# Side-chain preferences of a minibinder against a Burkholderia XRE-family regulator

The surface that the binder covers is a mostly helical patch of an XRE-family transcriptional regulator from Burkholderia. It combines a polar stretch of serine, glutamine and threonine with an exposed isoleucine and tryptophan, bordered by basic side chains. The binder, a 79-residue minibinder, meets this patch with its second and third helices.

Target sequence: MTPFSNALVYYRKRAGLSQTNVAKQLGVAIQYLWKLERAIKPPPSTEQIERIAAVLGMTEADIASLLEAALDSQRRVRLPDDLHSDTLRLINRLVRASTRLNVDEVTMLDELVTRLDR

Starting binder sequence: NAVDERLTAKAQALAVLIAQNGLHGFAAEVFRESLNFLADRRQDAKDEGKTPGEEDAFEESQVNGFLQEAYEEFLRRLQ

Computed backbone of the complex, before any changes:
């Protein structure tokens, strides 16, 4: 599961719509939507996410949340070219340690990152 | 349900074929995901208000499509 797949299931169920109904409105196979909700497929393009959001009757705030969840679900991330050496080292060390983080450690790190967004 | 049993048997037969060709991880994945897809199609049909006969037809159509795609992926992995 990913942040995107979890968010997609949440918003669909909140809308009270079946996978069949949503897939029909999107003009896609039910299997396609099912694979997105199970994180078998990665998040689709921003354009497709917005089409899904329209079918689900999502507010602008909800759409922003879903788009953020899609960004947070990327398995391959290109690092910026202009990172300081210490920052690059930290990111790589964090990736290697990531499977050993507990809930409290993840929360602490997320809070630190959130301060950067102001 | 006789339709669910028949579709489960189809999924198992495909998984056995895949495993016989050495793709054991993929075989287990296909079987597990086919059963999950089958269950979700049954629930989805109920949520849509389909009659039992309509549920069976819908489920069978969708699961057969799923298994066909899995079979085509199996063939690609044999390359």
């Amino acid at each position: 599961m990913t942040p995107f797949s979890n968010a997609l299931v949440y918003y669909r169920k909140r809308a009270g719509l079946s996978q069949t109904n949503v897939a029909k409105q999107l003009g896609v196979a039910i299997q396609y939507l099912w694979k997105l909700e199970r994180a078998i497929k990665p998040p689709p393009s921003t354009e497709q996410i917005e089409r899904i959001a329209a079918v689900l009757g999502m507010t602008e705030a909800d759409i922003a949340s879903l788009l953020e969840a899609a960004l947070d679900s990327q398995r391959r991330v290109r690092l910026p070219d202009d990172l300081h050496s210490d920052t690059l080292r930290l990111i790589n060390r964090l990736v290697r340690a990531s499977t050993r983080l507990n809930v409290d450690e993840v929360t602490m790190l997320d809070e630190l990152v959130t301060r950067l967004d102001r | 349900n006789a339709v669910d049993e028949r579709l489960t048997a189809k999924a198992q037969a495909l998984a056995v074929l895949i495993a016989q060709n050495g793709l054991h991880g993929f075989a287990a994945e296909v079987f597990r995901e086919s059963l999950n897809f089958l269950a979700d199609r049954r629930q989805d049909a109920k949520d849509e208000g389909k009659t039992p006969g309509e549920e069976d037809a819908f489920e069978e159509s969708q699961v057969n499509g799923f298994l066909q795609e899995a079979y085509e992926e199996f063939l690609r992995r044999l390359q």

None of these binders has been made or assayed, so all structures and effects on binding are predictions. Each candidate is compared with the template, the best design up to that point. Target residues are always labelled as such; all others belong to the binder.

## 1. Asn36→Ile

In the starting design, Asn36 of helix 2 rests against target Arg38. Its mutation to isoleucine is expected to help. Ile36 keeps that contact and also reaches target Trp34, while Glu33 loses its salt bridge to target Arg38. A branched hydrocarbon probably suits the indole ring and the aliphatic part of the arginine better than a polar amide does. This candidate becomes the template.

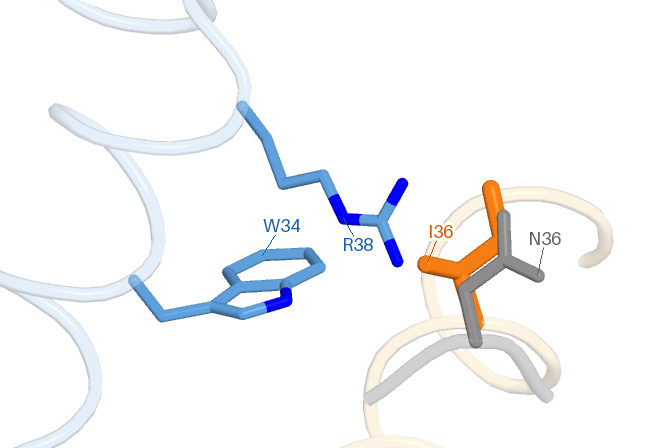
Asn36→Ile beside target Trp34 and Arg38, with the old side chain in gray, the new one in orange and target residues in blue. Throughout, dashed lines are the polar contacts of just the one model drawn; the text follows the consensus of the predictions, so the two can differ.

## 2. Asp44→Lys

Asp44, on helix 2, lies against target Gln19 and Thr20, hydrogen bonding to their backbone and to the threonine side chain. Lysine here is expected to hurt greatly, and the binder can no longer be placed reliably. A short carboxylate can accept hydrogen bonds from backbone amides and a long, positive side chain cannot, which is the likely difficulty.

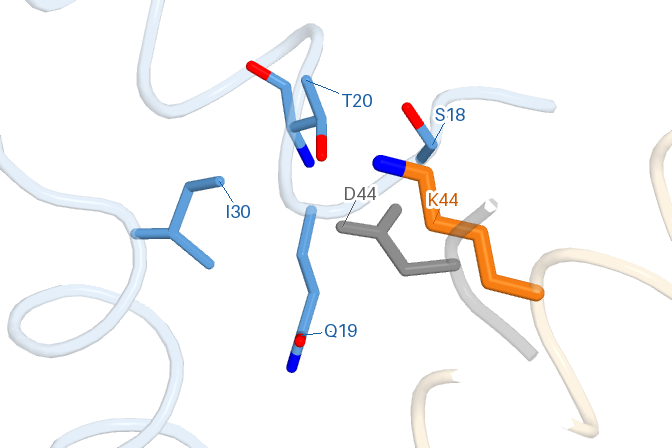
Asp44→Lys superimposed on the template pose, near target Ser18, Gln19, Thr20 and Ile30.

## 3. Phe37→Leu/Arg41→Ile

Both positions belong to helix 2. Phe37 presses against target Gln31 and Trp34, while Arg41 hydrogen bonds to target Gln19 and lies along target Ile30. Together the mutations are expected to hurt severely, leaving no dependable model of the complex. Loss of the aromatic ring, of the arginine's hydrogen bond, or of both could be responsible.

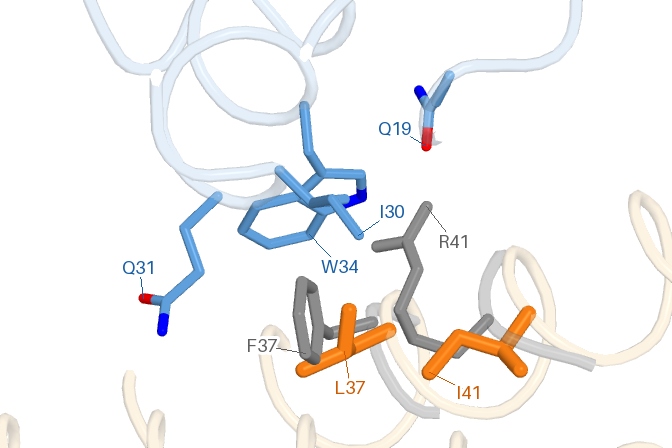
Phe37→Leu/Arg41→Ile laid onto the template pose, with target Gln19, Ile30, Gln31 and Trp34.

## 4. Glu55→Ile/Glu59→Val

Neither of these helix 3 glutamates makes lasting contact with the target. Replacing them with isoleucine and valine is expected to help, and both mutations are carried forward. The new residues have no steady target partners either. Elsewhere, Asp44 loses its backbone hydrogen bond to target Gln19, and Asp44 and Glu48 cease to pack against target Thr20. These contacts do not explain the gain, which cannot be assigned to either mutation alone.

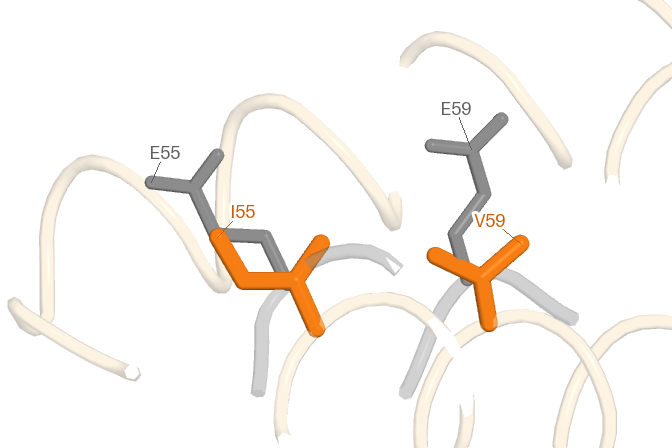
Glu55→Ile/Glu59→Val, with no target residue near enough to be drawn.

## 5. Phe66→Trp

Phe66, on helix 3, contacts target Gln31 and Trp34. Enlarging it to tryptophan is expected to hurt, so the template keeps phenylalanine. Trp66 retains those partners and adds target Lys35, and some contacts return elsewhere, including the Glu33 salt bridge to target Arg38. However, Gln62 leaves target Ile30, and Glu69 loses a hydrogen bond to target Gln31. The bulkier ring may disturb the seating of helix 3.

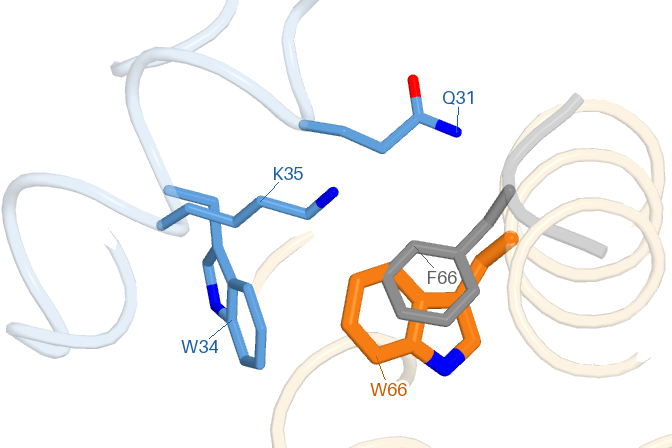
Phe66→Trp with target Gln31, Trp34 and Lys35.

## 6. Glu33→Asn/Phe37→Leu

In the current template, Glu33 of helix 2 touches target Trp34 and Ile40, and Phe37 sits a turn away against target Gln31 and Trp34. This pair of mutations is expected to hurt badly. No trustworthy binding geometry emerges. Phe37→Leu is shared with candidate 3, which casts suspicion on the lost ring, although neither candidate isolates that change.

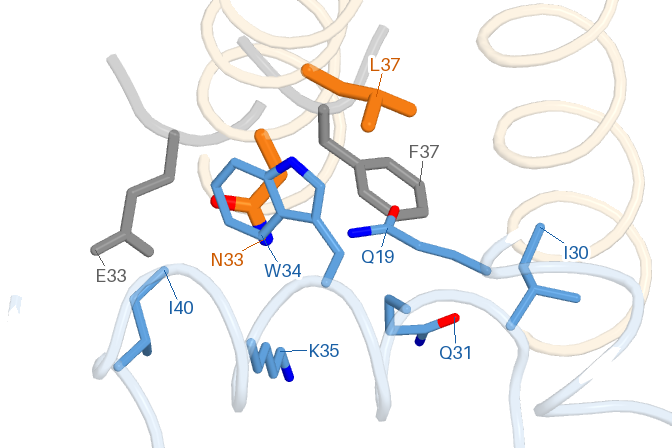
Glu33→Asn/Phe37→Leu among target residues including Gln31, Trp34 and Ile40.

## 7. Asp40→Pro

Asp40, within helix 2, both touches target Trp34 and hydrogen bonds to it. Proline is expected to hurt greatly, and the position of the binder becomes uncertain. Its side chain cannot make the hydrogen bond, and it lacks the backbone amide hydrogen that a regular helix needs. It may therefore distort the helix that also presents Phe37, Arg41 and Asp44.

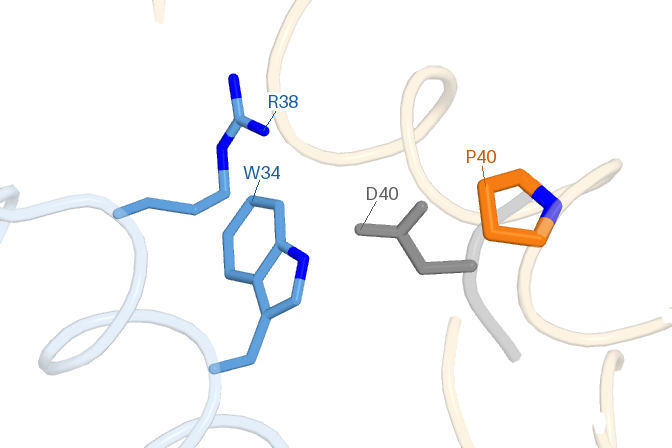
Asp40→Pro overlaid on the template pose, next to target Trp34 and Arg38.

## 8. Phe66→Thr

This candidate exchanges the ring of Phe66, which meets target Gln31 and Trp34, for a small polar side chain. The mutation is expected to make little difference, and the template stands. Thr66 touches only target Gln31. Glu33 parts from target Trp34 and Gln62 from target Ile30, while Asp40 gains a salt bridge to target Arg38 and Asp44 regains its backbone bond to target Gln19. Either these shifts offset each other or the ring contributes little.

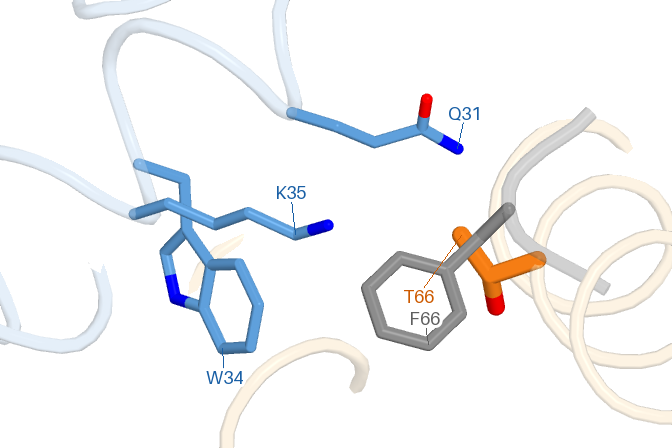
Phe66→Thr facing target Gln31, Trp34 and Lys35.

## 9. Phe37→Met/Asp40→Met

Phe37 and Asp40 converge on target Trp34, the former also touching target Gln31 and the latter supplying a hydrogen bond. Methionine at both positions is expected to hurt severely, with no well-defined complex. Flexible, nonpolar chains probably substitute poorly for a flat ring paired with a carboxylate, though the share of each mutation is unknown.

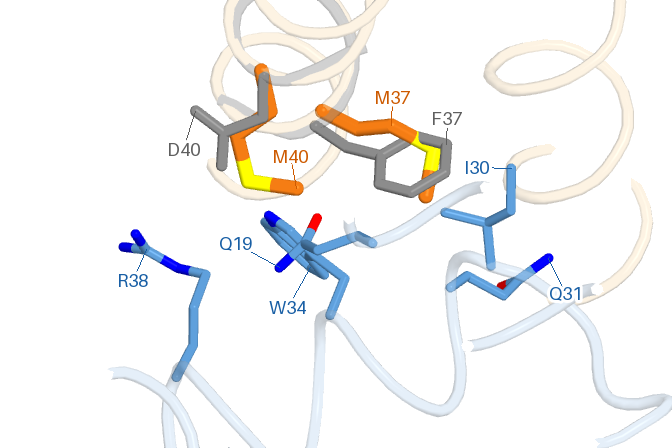
Phe37→Met/Asp40→Met placed on the template pose, near target residues including Gln31, Trp34 and Arg38.

## 10. Glu33→Gly/Asp44→Gly

Glu33 lies against target Trp34 and Ile40, while Asp44 hydrogen bonds to the backbone and side chain of target Thr20. Removing both side chains is expected to hurt a great deal. The resulting arrangement is too uncertain for contacts to be read. Glycine supplies none of the former side-chain interactions and favors helices poorly, so lost contacts and a looser helix 2 may both contribute.

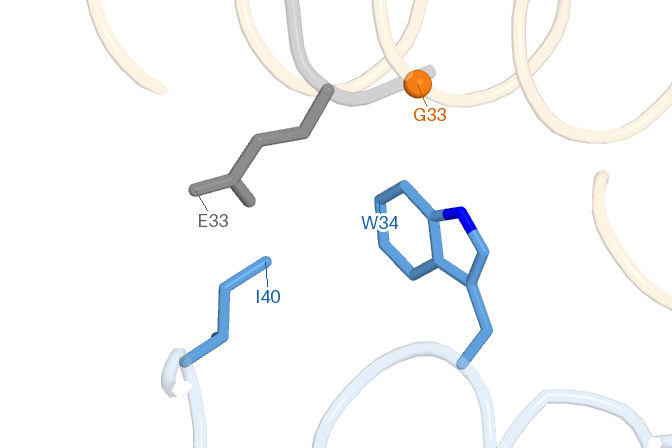
The Glu33→Gly mutation beside target Trp34 and Ile40.

## 11. Gly65→Asn

Gly65, on helix 3, only grazes target Gln31. Asparagine is expected neither to help nor to hurt appreciably, and it is not retained. Its contact with target Gln31 is just as marginal, which suggests a position at the rim where an added amide finds little to do.

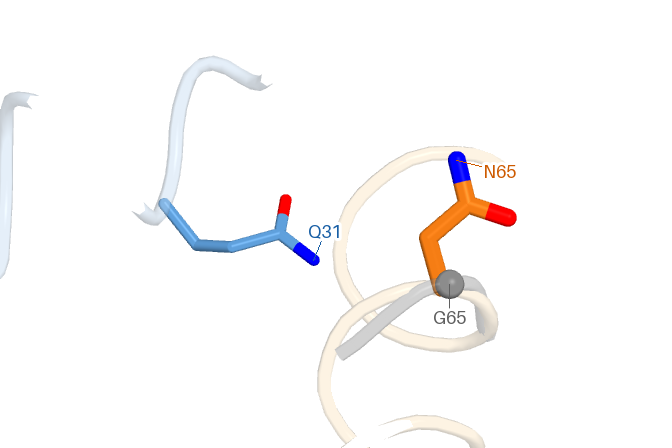
Gly65→Asn near target Gln31.

## 12. Asp44→Ala

Here Asp44, the hydrogen-bonding partner of target Thr20, is trimmed to a methyl group with no accompanying mutation. The change is expected to hurt greatly, and no reliable placement is found. Alanine is small and favors helices, so crowding and helix disruption are unlikely causes. Read alongside the lysine candidate, this points to a need for the carboxylate itself.

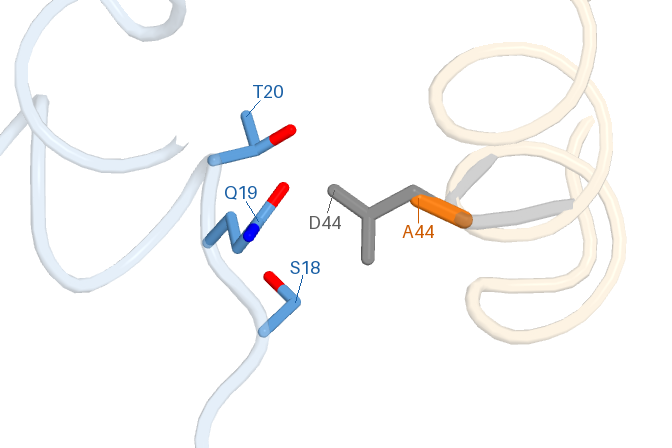
Asp44→Ala superimposed on the template pose, with target Ser18, Gln19 and Thr20.

## 13. Phe58→Gln

From helix 3, Phe58 leans on target Thr20 and Ile30. Glutamine in its place is expected to help. Gln58 trades that packing for a hydrogen bond to target Thr20. Asp44 recovers its backbone bond to target Gln19, Asp40 forms a salt bridge with target Arg38, and Arg32 no longer sits near that like charge, although Glu33 and Glu69 lose contacts. An amide plausibly suits the threonine hydroxyl better than a phenyl ring does, and the distant adjustments may add to the benefit. Gln58 joins the template.

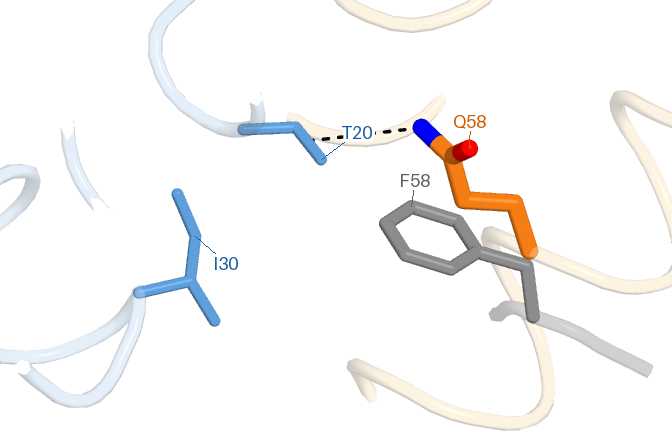
Phe58→Gln with target Thr20 and Ile30.

## 14. Arg41→Ser/Asp44→Gln

Arg41 spans target Gln19 and Ile30. Asp44 now nestles against target Ser18 and Gln19 and hydrogen bonds to target Gln19 and Thr20. The double mutation is expected to hurt severely, and it yields no credible docked structure. Both replacements are polar, so polarity alone appears insufficient: serine lacks the reach of arginine, and glutamine is longer than aspartate and uncharged. Their separate effects remain unresolved.

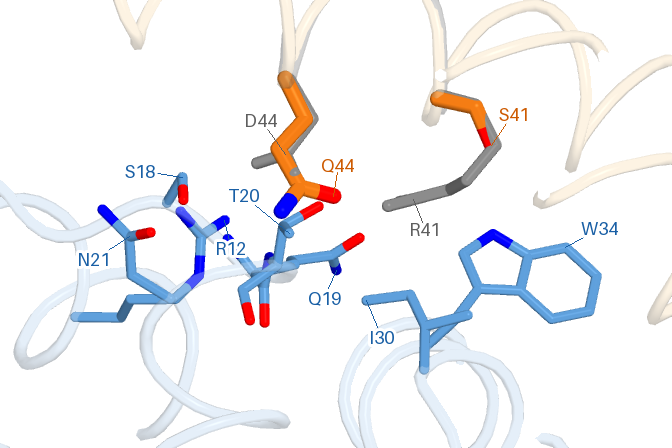
Arg41→Ser/Asp44→Gln laid onto the template pose, among target residues including Ser18, Gln19, Thr20 and Ile30.

## 15. Phe37→Ser

Phe37, still seated against target Gln31 and Trp34, is now mutated alone. Serine is expected to hurt greatly, leaving the binding mode undefined. A small hydroxyl side chain cannot cover the surface that the ring buries, and this packing is probably central to the interface.

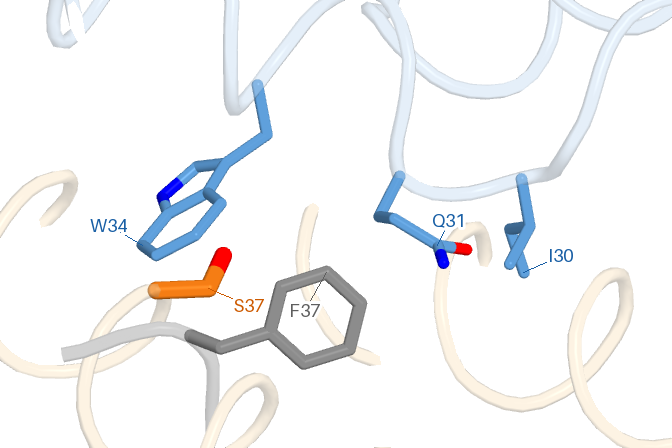
Phe37→Ser opposite target Ile30, Gln31 and Trp34.

## 16. Asp40→Tyr

In this template, Asp40 combines its packing and hydrogen bond at target Trp34 with a salt bridge to target Arg38. Tyrosine is expected to hurt. Tyr40 still touches the tryptophan but makes neither polar interaction, and Phe66 loses contact with target Gln31. New salt bridges, from Glu33 to target Arg38 and from Glu69 to target Lys35, apparently fail to compensate, as does a Gly65 backbone bond to target Gln31. The position seems to reward polar pairing over bulk, and Asp40 stays.

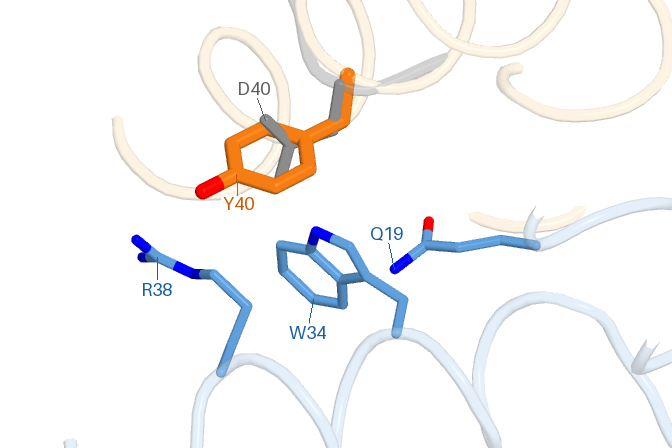
Asp40→Tyr with target Gln19, Trp34 and Arg38.

## 17. Phe37→Asp

This mutation puts a carboxylate where Phe37 meets target Gln31 and Trp34. It is expected to hurt badly, and no contacts can be assigned with confidence. As with serine, the missing nonpolar surface is the likely cause, perhaps compounded by the cost of burying a charge.

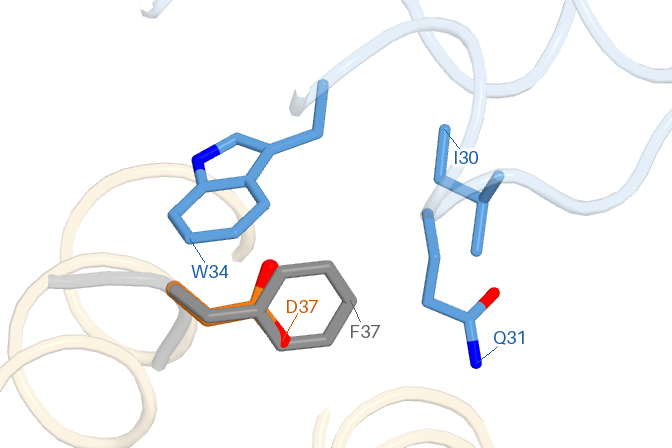
Phe37→Asp overlaid on the template pose, beside target Ile30, Gln31 and Trp34.

## 18. Phe66→Ile

Phe66 approaches the same target Gln31 and Trp34 from helix 3. Isoleucine is expected to leave binding about the same, and it is not adopted. Ile66 preserves both contacts, while Glu69 gains a hydrogen bond to target Gln31 and a salt bridge to target Lys35. Together with the threonine candidate, this suggests that position 66 does not require an aromatic ring.

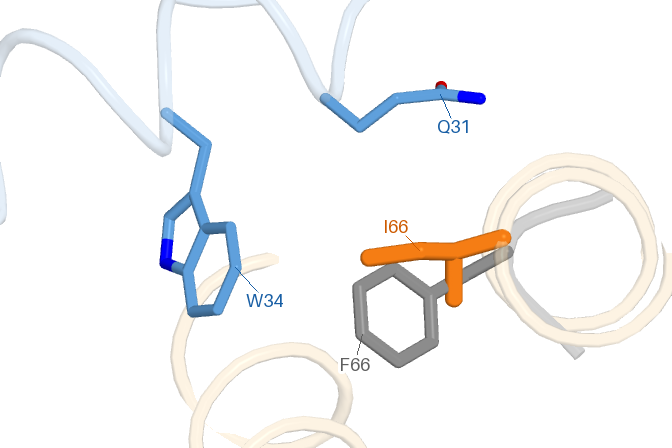
Phe66→Ile against target Gln31 and Trp34.

## The best design and the preferences of the target

The best design is candidate 13, which carries Asn36→Ile/Glu55→Ile/Phe58→Gln/Glu59→Val. Relative to the start, these mutations together are expected to help greatly, and the interface is modelled with confidence.

Final binder sequence: NAVDERLTAKAQALAVLIAQNGLHGFAAEVFRESLIFLADRRQDAKDEGKTPGEIDAQVESQVNGFLQEAYEEFLRRLQ

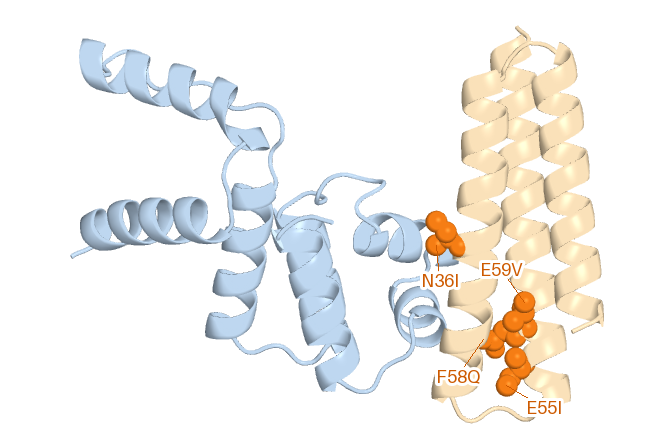
The whole final complex, with the target in pale blue, the binder in pale orange and side chains that differ from the start as orange spheres.

The predictions favor an interface carried by helix 2. It presents phenylalanine at position 37 against target Gln31 and Trp34, aspartate at 44 toward the backbone of target Gln19 and Thr20, and aspartate at 40 toward target Trp34 and Arg38. Arg41 links target Gln19 and Ile30 and seems worth keeping, although it is never mutated alone.

Around this core, the predictions favor a branched nonpolar residue at 36 and a hydrogen-bonding amide at 58. They also prefer the isoleucine and valine pair to glutamates at 55 and 59, for reasons the contacts leave open. Position 65 tolerates asparagine, and position 66 tolerates smaller side chains. The changes they disfavor are small polar or charged residues at 37, loss of the aspartate at 44, proline or tyrosine at 40, and tryptophan at 66.